Q: The target is an alpha-L-arabinofuranosidase B arabinose-binding domain-containing protein from Nostocales.

Target sequence: MKFNLLKRFLSISTLGLSVCGIVLTSSSSVYAQYKSLYGQVQSFRSYNFPDRYIRHRNLLGYIEPINNELGRKDASFKIVRGLANSKCSSFESVNFPGHFLRHENFRLLLSRMINQQLFREDATFCIKGGLFGDDARWTFESLNFPGHYIRHKNFELWVERSDGSDLFAQDASFRIFNPLYR

Starting minibinder: MSSDDDKEDKKKFMKQLKKVRKFFEKIIEFLESLGDNPIIQFLIKLASAIYRDIMIAIVDEYKANQ

Predicted structure:
């Protein structure tokens, strides 16, 4: 076995244990905060553009103002346990049953579920951060691209690596608990 | 440089990402066909990690050339 391959195996195992330890401590706290969301229909309001919500349109993800019944349906998602990790989340469209928010080539979009490992991973996001209250910030970290988050850019939704800036954090922050469709 | 050249560069970039994705879909489908045990699950995780690293490298190269 090549030395680099052995280091990758050891690094993956060590990182996994360390990340699981740290993530379990943080995830247990954050998971307890959002565990009640499973099974609920919710909408996701942008933190820094509070008149705009995550929605699909022509199967692509945007943040947009919502002004009609079609828009309310397009902006409403059932929160389910993550298709690739039950401690994370997937988001099923209310008006396109069997379709989930997922990334494809780093674009956020809505796709019909298919039983493929990479699809299930693309459609799984781990809810991070956020405090309950008026200014709670929730972020959606990609399962298969750690350090990448759902964020808006020119009102389009993308899954991108954080650069640590406050602007990125604002673009990647959303409010939950305001369903636009019942 | 014109907006047409920028559109063509983005199109090539997106096509490259799609090609890499399709390749790893087939590799992982093949691994899944061999069984569902801890060794196979580890190999699938490794393939997914390599897929991630390659995709990030393509994005980084594209951004460096903008």
């Amino acid at each position: 076995m090549k030395f680099n391959l052995l280091k990758r195996f050891l690094s993956i195992s060590t990182l996994g244990l360390s990340v699981c330890g740290i993530v379990l401590t943080s995830s247990s706290s954050v998971y307890a905060q959002y565990k009640s969301l499973y099974g609920q229909v919710q909408s996701f309001r942008s933190y820094n553009f509070p008149d705009r919500y995550i929605r699909h349109r022509n199967l692509l993800g945007y943040i947009e103002p919502i002004n009609n019944e079609l828009g309310r349906k397009d902006a409403s998602f059932k929160i389910v346990r993550g298709l690739a990790n039950s401690k994370c989340s997937s988001f099923e469209s209310v008006n396109f049953p069997g379709h989930f928010l997922r990334h494809e080539n780093f674009r956020l979009l809505l796709s019909r579920m298919i039983n493929q490992q990479l699809f299930r991973e693309d459609a799984t996001f781990c809810i991070k951060g956020g405090l309950f209250g008026d200014d709670a910030r929730w972020t959606f970290e990609s399962l298969n691209f750690p350090g990448h988050y759902i964020r808006h850019k020119n009102f389009e939704l993308w899954v991108e690596r954080s650069d640590g800036s406050d602007l990125f954090a604002q673009d990647a922050s959303f409010r939950i608990f305001n369903p636009l469709y019942r | 440089m014109s907006s047409d050249d920028d559109k063509e560069d983005k199109k090539k970039f997106m096509k490259q990402l799609k090609k890499v994705r399709k390749f790893f879909e087939k590799i992982i489908e093949f691994l899944e066909s061999l069984g569902d045990n801890p060794i196979i699950q580890f190999l699938i995780k490794l393939a997914s990690a390599i897929y991630r690293d390659i995709m990030i490298a393509i994005v980084d190269e594209y951004k460096a050339n903008q």

A: All structures and outcomes here are computed predictions, and none has been measured in an experiment.

Q: Ser48, on the binder's second helix, only grazes the target's Leu118 and Glu121. Does S48L reduce the binder's affinity?

A: No, predicted affinity increases greatly. Leu48 packs against the target's Gln117 and Leu118, probably covering nonpolar surface that a small, polar serine leaves open. Elsewhere, binder Arg21 gains a salt bridge to target Glu104, while binder Ile28 loses contact with target Leu118. This variant becomes the reference, the design to build on and compare against.

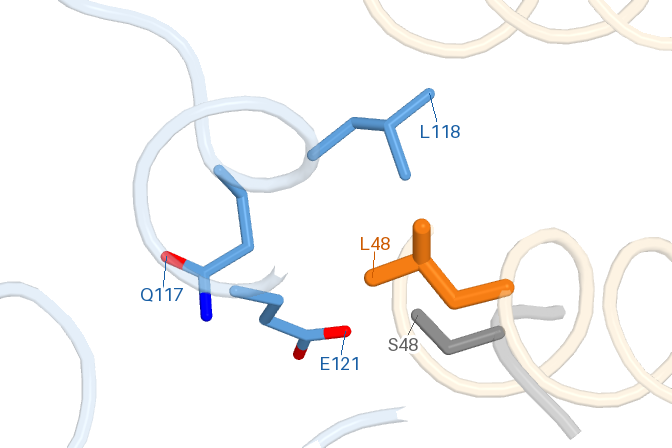
S48L beside target Gln117, Leu118 and Glu121, with the old side chain gray, the new one orange and target residues blue. Here and below, any dashes link polar atoms that lie close in one sampled model; the text follows the consensus of the predictions, so the two can differ.

Q: On the first helix, Glu25 sits near the target's like-charged Glu104 and has a backbone hydrogen bond with its Gln116, which binder Glu29 just brushes. Could E25I+E29A give a tighter hold?

A: Yes, a tighter hold is predicted. Ile25 lightly touches target Gln116 and Leu118, and Ala29 has no lasting contact. Relief of charge repulsion may explain the gain, though neither substitution is tested alone. Both join the reference.

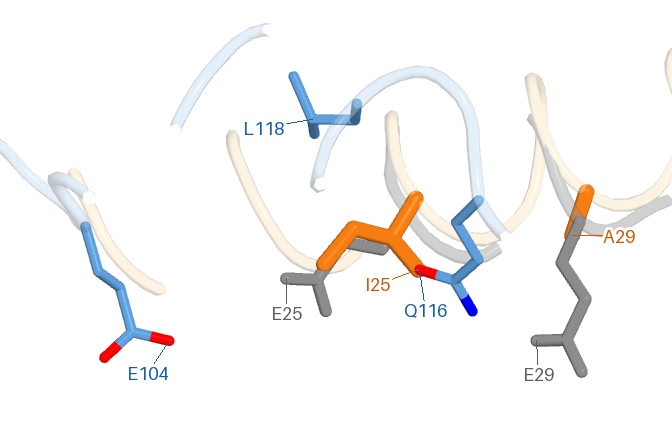
E25I+E29A with target Glu104, Gln116 and Leu118.

Q: Leu17, also on the first helix, rests on target Asn105 and Phe106, and its neighbor Lys18 skims that asparagine. I'm worried L17Y+K18L might wreck binding. Should I be?

A: Yes, binding is predicted to worsen sharply. The variant cannot be placed reliably on the target, so its contacts are unknown. Tyrosine may be too bulky for the leucine's spot, but the lost lysine could also matter.

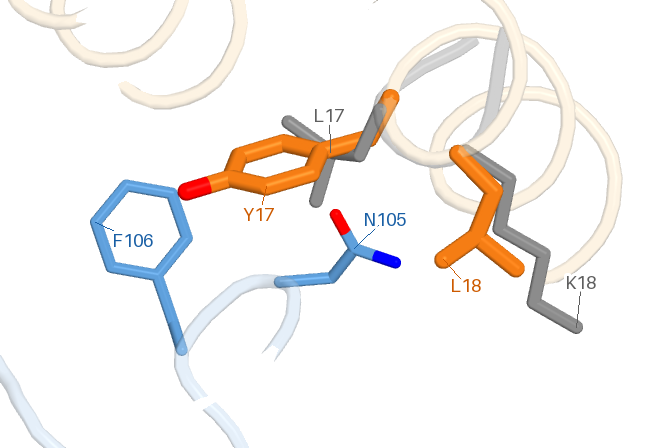
L17Y+K18L laid onto the reference pose, near target Asn105 and Phe106.

Q: Glu32 on the first helix hydrogen-bonds to the backbone of target Gln117, and Asp60 on the second forms a salt bridge with target Arg161. Would E32I+D60G be a step backward?

A: Yes, modelled binding worsens greatly, and no dependable complex emerges. Neither replacement can make those polar side-chain interactions, and glycine tends to destabilize helices. Either effect could contribute.

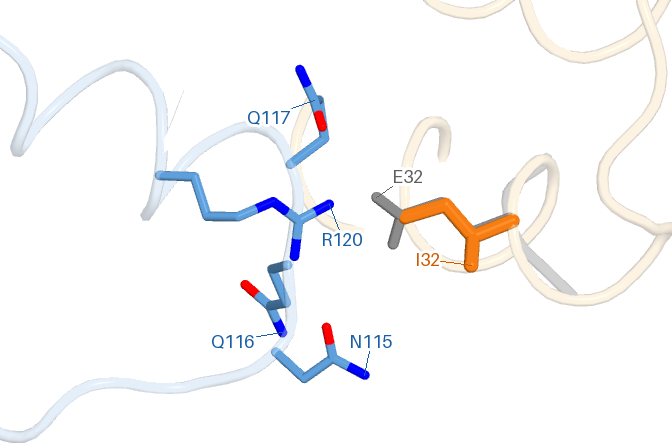
E32I laid onto the reference pose, near target Asn115, Gln116, Gln117 and Arg120.

Q: Binder Leu17 lies against target Asn105 and Phe106, and Ile44, on the second helix, against target Gln117. Would L17N+I44L be worth keeping for binding?

A: No, predicted binding declines steeply. Asn17 retains target Asn105 but loses Phe106, and Leu44 makes no steady contact. The lost packing apparently outweighs a new salt bridge between binder Lys63 and target Glu160.

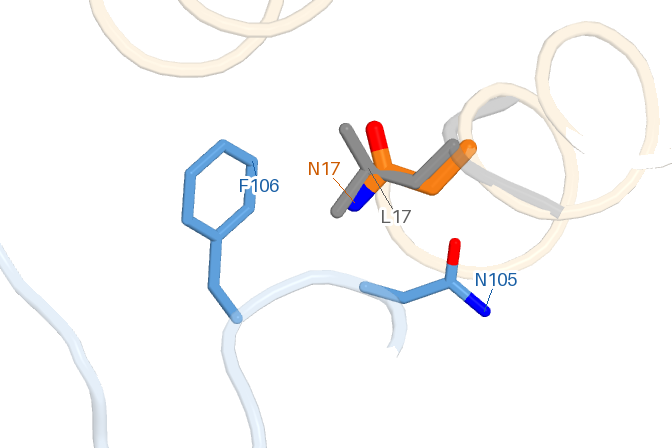
L17N near target Asn105 and Phe106, with the reference binder laid onto the new pose.

Q: Ile56, on the second helix, nestles against target Phe145 and His148. Does I56H reduce affinity?

A: Yes, computed affinity drops a long way, and the binder's placement becomes uncertain. This aromatic patch likely suits a branched hydrocarbon better than histidine's flat, more polar ring.

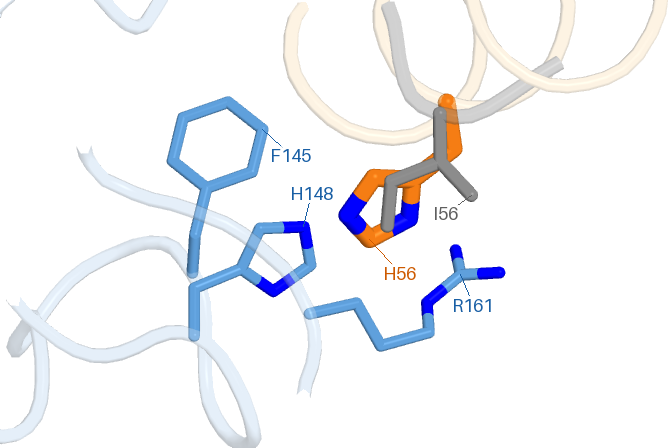
I56H with target Phe145, His148 and Arg161.

Q: Binder Ile44 leans on target Gln117. Could I44R tighten the hold?

A: No, a looser hold is expected. Arg44 hydrogen-bonds to that glutamine, but binder Leu48 loses its packing with target Leu118. A hydrogen bond that competes with water may not repay the loss of nonpolar contact.

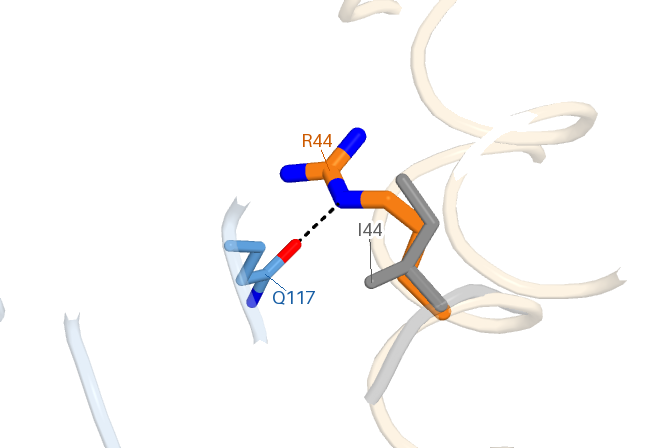
I44R with target Gln117.

Q: Binder Leu48 packs against target Gln117 and Leu118. Should I worry that L48A might wreck binding?

A: Yes, binding is predicted to be much worse. Ala48 only grazes target Glu121. Like the original serine, it seems too short to cover the patch, which suggests that this position needs reach as well as nonpolar character.

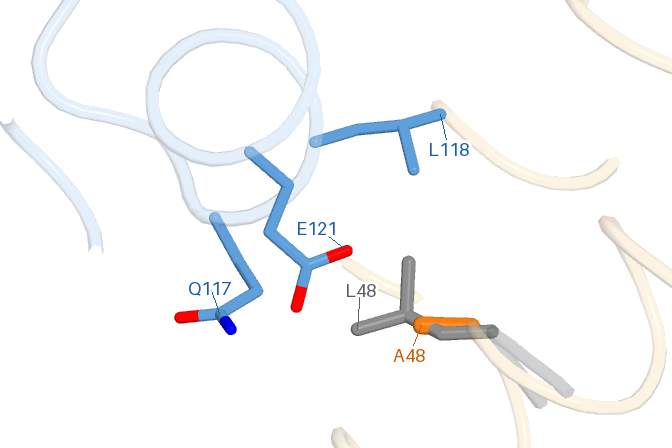
L48A with target Gln117, Leu118 and Glu121.

Q: Arg21, on the first helix, forms salt bridges with target Glu104 and Asp122 but lies near the target's Arg102. Val59, on the second, touches target Phe106. Would R21F+V59Y be a step backward?

A: No, it is a predicted step forward. Phe21 rests against target Glu104, giving up the salt bridges but also the like-charge pairing. Tyr59 keeps target Phe106 and extends to Glu160, adding packing and a hydrogen bond. Either substitution could drive the gain, and both enter the reference.

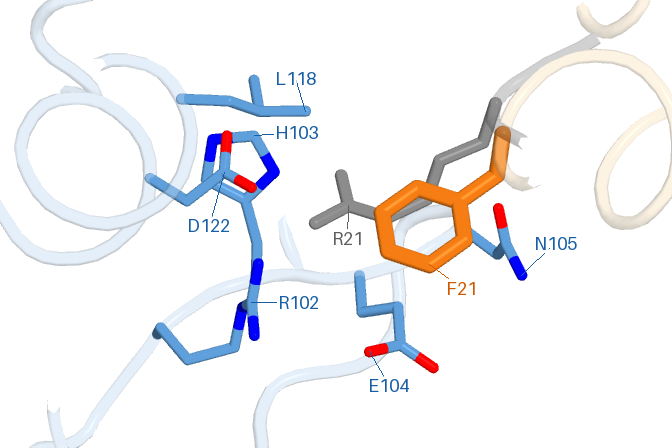
R21F with target Arg102, Glu104, Leu118 and Asp122.

Q: Met55, on the second helix, contacts target Asn105, Phe106 and Phe145, while binder Tyr59 has that hydrogen bond to target Glu160. If M55N+Y59F were adopted, would it be worth keeping?

A: No, modelled binding declines severely. Asn55 no longer reaches target Asn105, and Phe59 keeps its packing but lacks the hydroxyl for the hydrogen bond. Binder Tyr51 also loses target Phe145. These losses probably add up, though their shares are unclear.

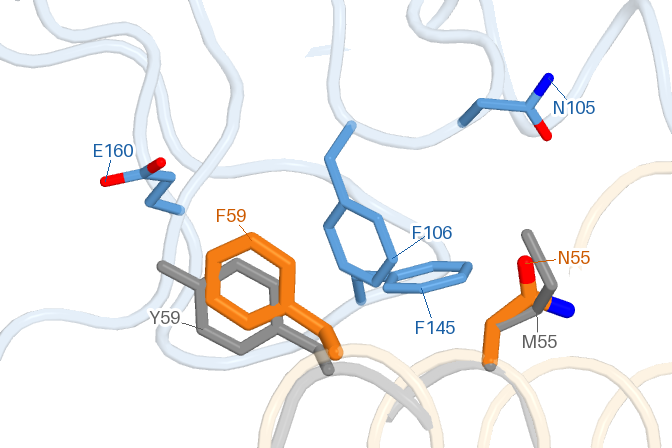
M55N+Y59F with target Asn105, Phe106, Phe145 and Glu160.

Q: Along the first helix, Leu17 meets target Asn105 and Phe106, and Ile28 meets target Gln116. Does L17H+I28L reduce affinity?

A: Yes, predicted affinity falls sharply, with no trustworthy binding arrangement. Histidine may be a poor stand-in for leucine's nonpolar packing, although the altered branching at position 28 cannot be ruled out.

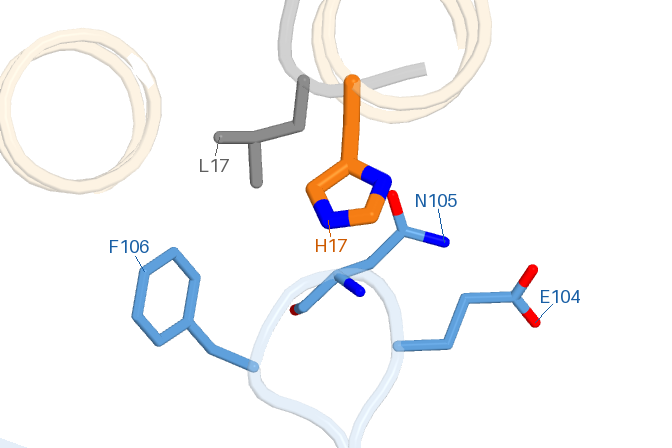
L17H with target Glu104, Asn105 and Phe106.

Q: Binder Met55 sits among target Asn105, Phe106 and Phe145, and binder Asp60 pairs with target Arg161. Could M55Q+D60E give a tighter hold?

A: No, the modelled hold stays similar. Gln55 contacts both phenylalanines and hydrogen-bonds to target Asn105, Glu60 preserves the salt bridge, and binder Ile28 regains target Leu118. Glutamine is closer to methionine in length than asparagine is, which may explain why it is tolerated. The reference stays unchanged.

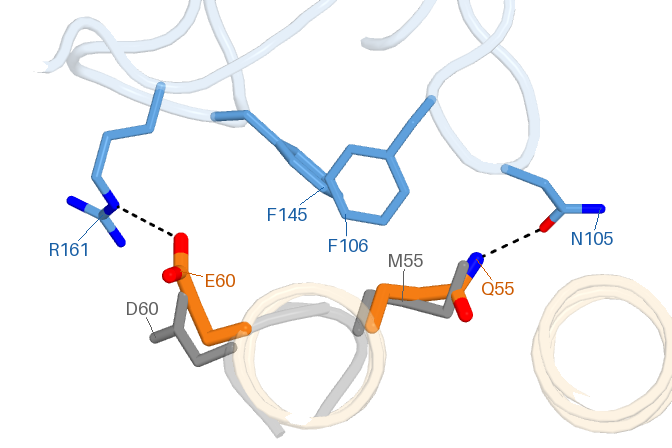
M55Q+D60E with target Asn105, Phe106, Phe145 and Arg161.

Q: Binder Ile25 now has a backbone hydrogen bond with target Gln116 and rests on its Leu118, while binder Leu48 covers target Gln117 and Leu118. I'm worried about I25F+L48H. Should I be?

A: Yes, binding is predicted to suffer badly, and the variant has no clear position on the target. Two rings may crowd the space around target Leu118, or histidine may be too polar there.

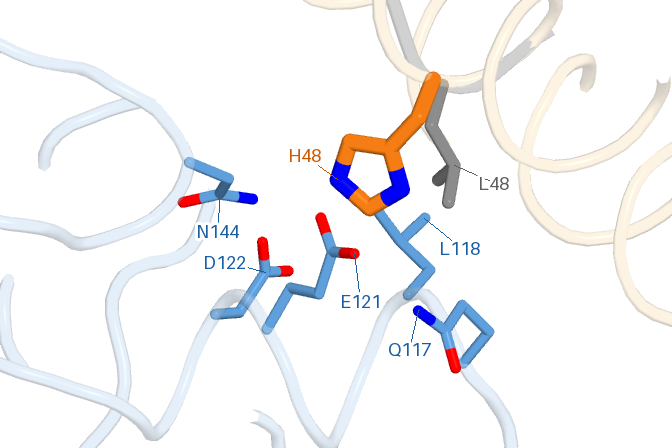
L48H with target Gln117, Leu118, Glu121, Asp122 and Asn144.

Q: Binder Leu17 contacts target Asn105 and Phe106. Binder Glu32 lies against target Gln116 and hydrogen-bonds to the backbone of its Gln117. Would L17D+E32L be a step backward?

A: Yes, a large one in the predictions, leaving no reliable contacts to inspect. Burying aspartate's charge against a phenylalanine is likely costly, and leucine's side chain cannot replace the glutamate's hydrogen bond.

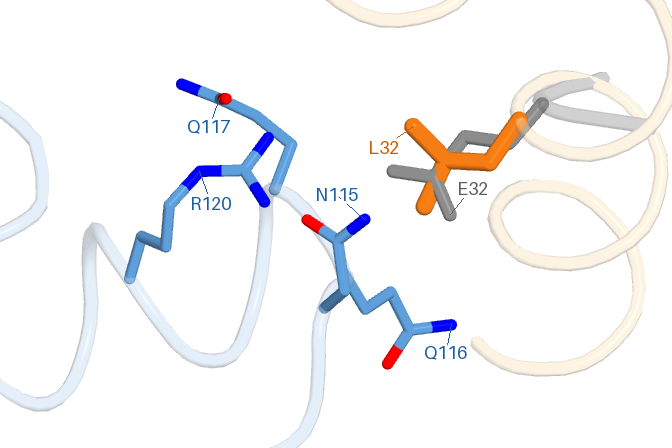
E32L laid onto the reference pose, near target Asn115, Gln116, Gln117 and Arg120.

Q: With Phe21 and Tyr59 in the reference, its Leu48 still sits on target Gln117 and Leu118. Would L48A be worth keeping in this setting?

A: No, computed binding again declines greatly, and this time the binder cannot be placed with confidence. The aromatic substitutions apparently do not compensate for losing the leucine.

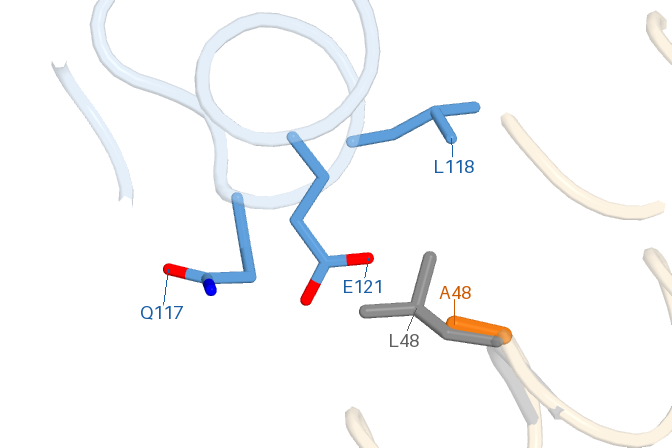
L48A laid onto the reference pose, near target Gln117, Leu118 and Glu121.

Q: Binder Phe21 touches target Glu104, and binder Leu48 touches target Gln117 and Leu118. Does F21K+L48W reduce affinity?

A: Yes, expected affinity decreases greatly, and the complex is poorly defined. Tryptophan may overfill the leucine's space, while lysine returns a positive charge to the neighborhood of target Arg102. This pair cannot separate those explanations.

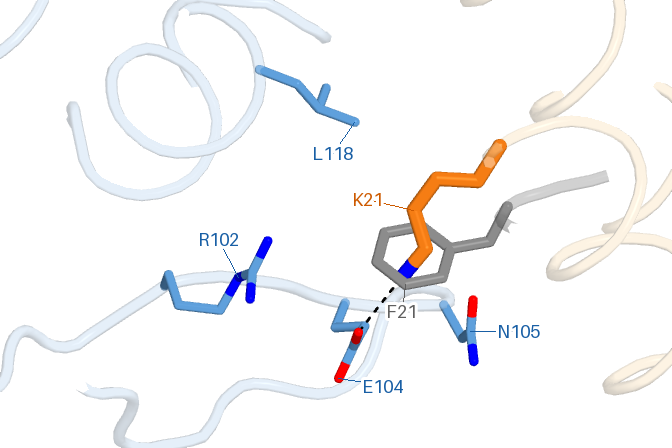
F21K with target Arg102, Glu104, Asn105 and Leu118.

Q: On the second helix, Tyr51 spans target Leu118 and Phe145, and its neighbor Arg52 rests on the same phenylalanine. Could Y51H+R52E tighten the hold?

A: No, a far looser hold is predicted, with no convincing fit to the target. Both replacements are smaller, so they may leave target Phe145 poorly covered. The charge reversal could also play a part.

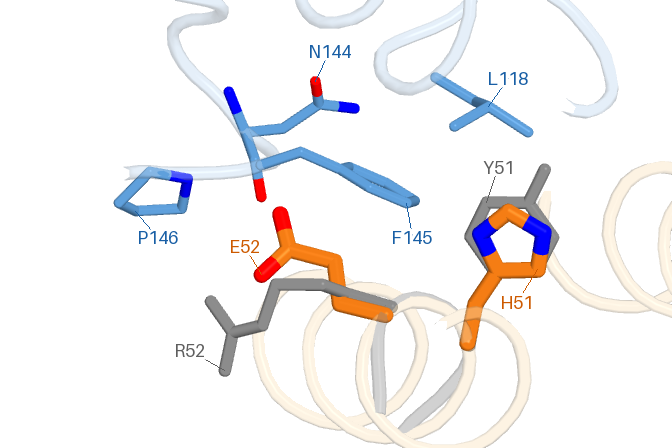
Y51H+R52E laid onto the reference pose, near target Leu118, Asn144, Phe145 and Pro146.

Q: Which design comes out best overall?

A: The one carrying R21F+E25I+E29A+S48L+V59Y. It is predicted to bind far better than the start, and its interface is modelled with confidence.

Final sequence: MSSDDDKEDKKKFMKQLKKVFKFFIKIIAFLESLGDNPIIQFLIKLALAIYRDIMIAIYDEYKANQ

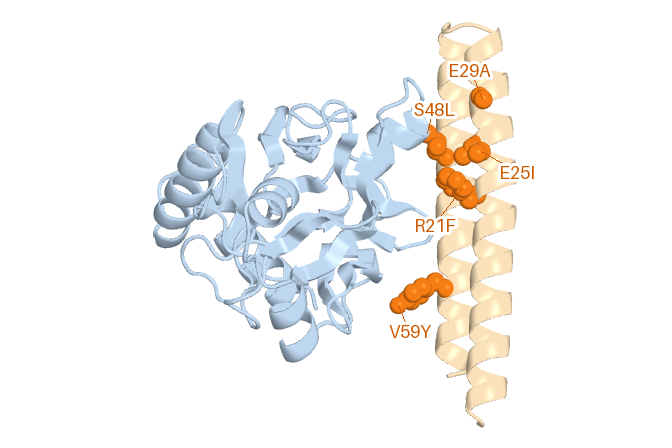
The whole final complex, with the target pale blue, the binder pale orange and side chains that differ from the start as orange spheres.

Q: What does this target want from a binder?

A: The predictions favor well-sized nonpolar side chains over the target's Leu118, Phe106 and Phe145. Single substitutions make the clearest case for binder Leu48 and Ile56, and favor isoleucine over arginine at 44. Paired substitutions suggest keeping Leu17, Tyr51 and Arg52, with a long side chain, methionine or glutamine, at 55.

Around that core, they favor binder Phe21 together with Tyr59, and Ile25 together with Ala29. They also support keeping binder Glu32 for the backbone of target Gln117, and an acidic residue at 60 for target Arg161, though this evidence also comes from pairs.

They disfavor shrinking position 48 or putting histidine at 56 and, less certainly, rings at 48, polar or bulky residues at 17, and like charges facing the target's Arg102 or Glu104.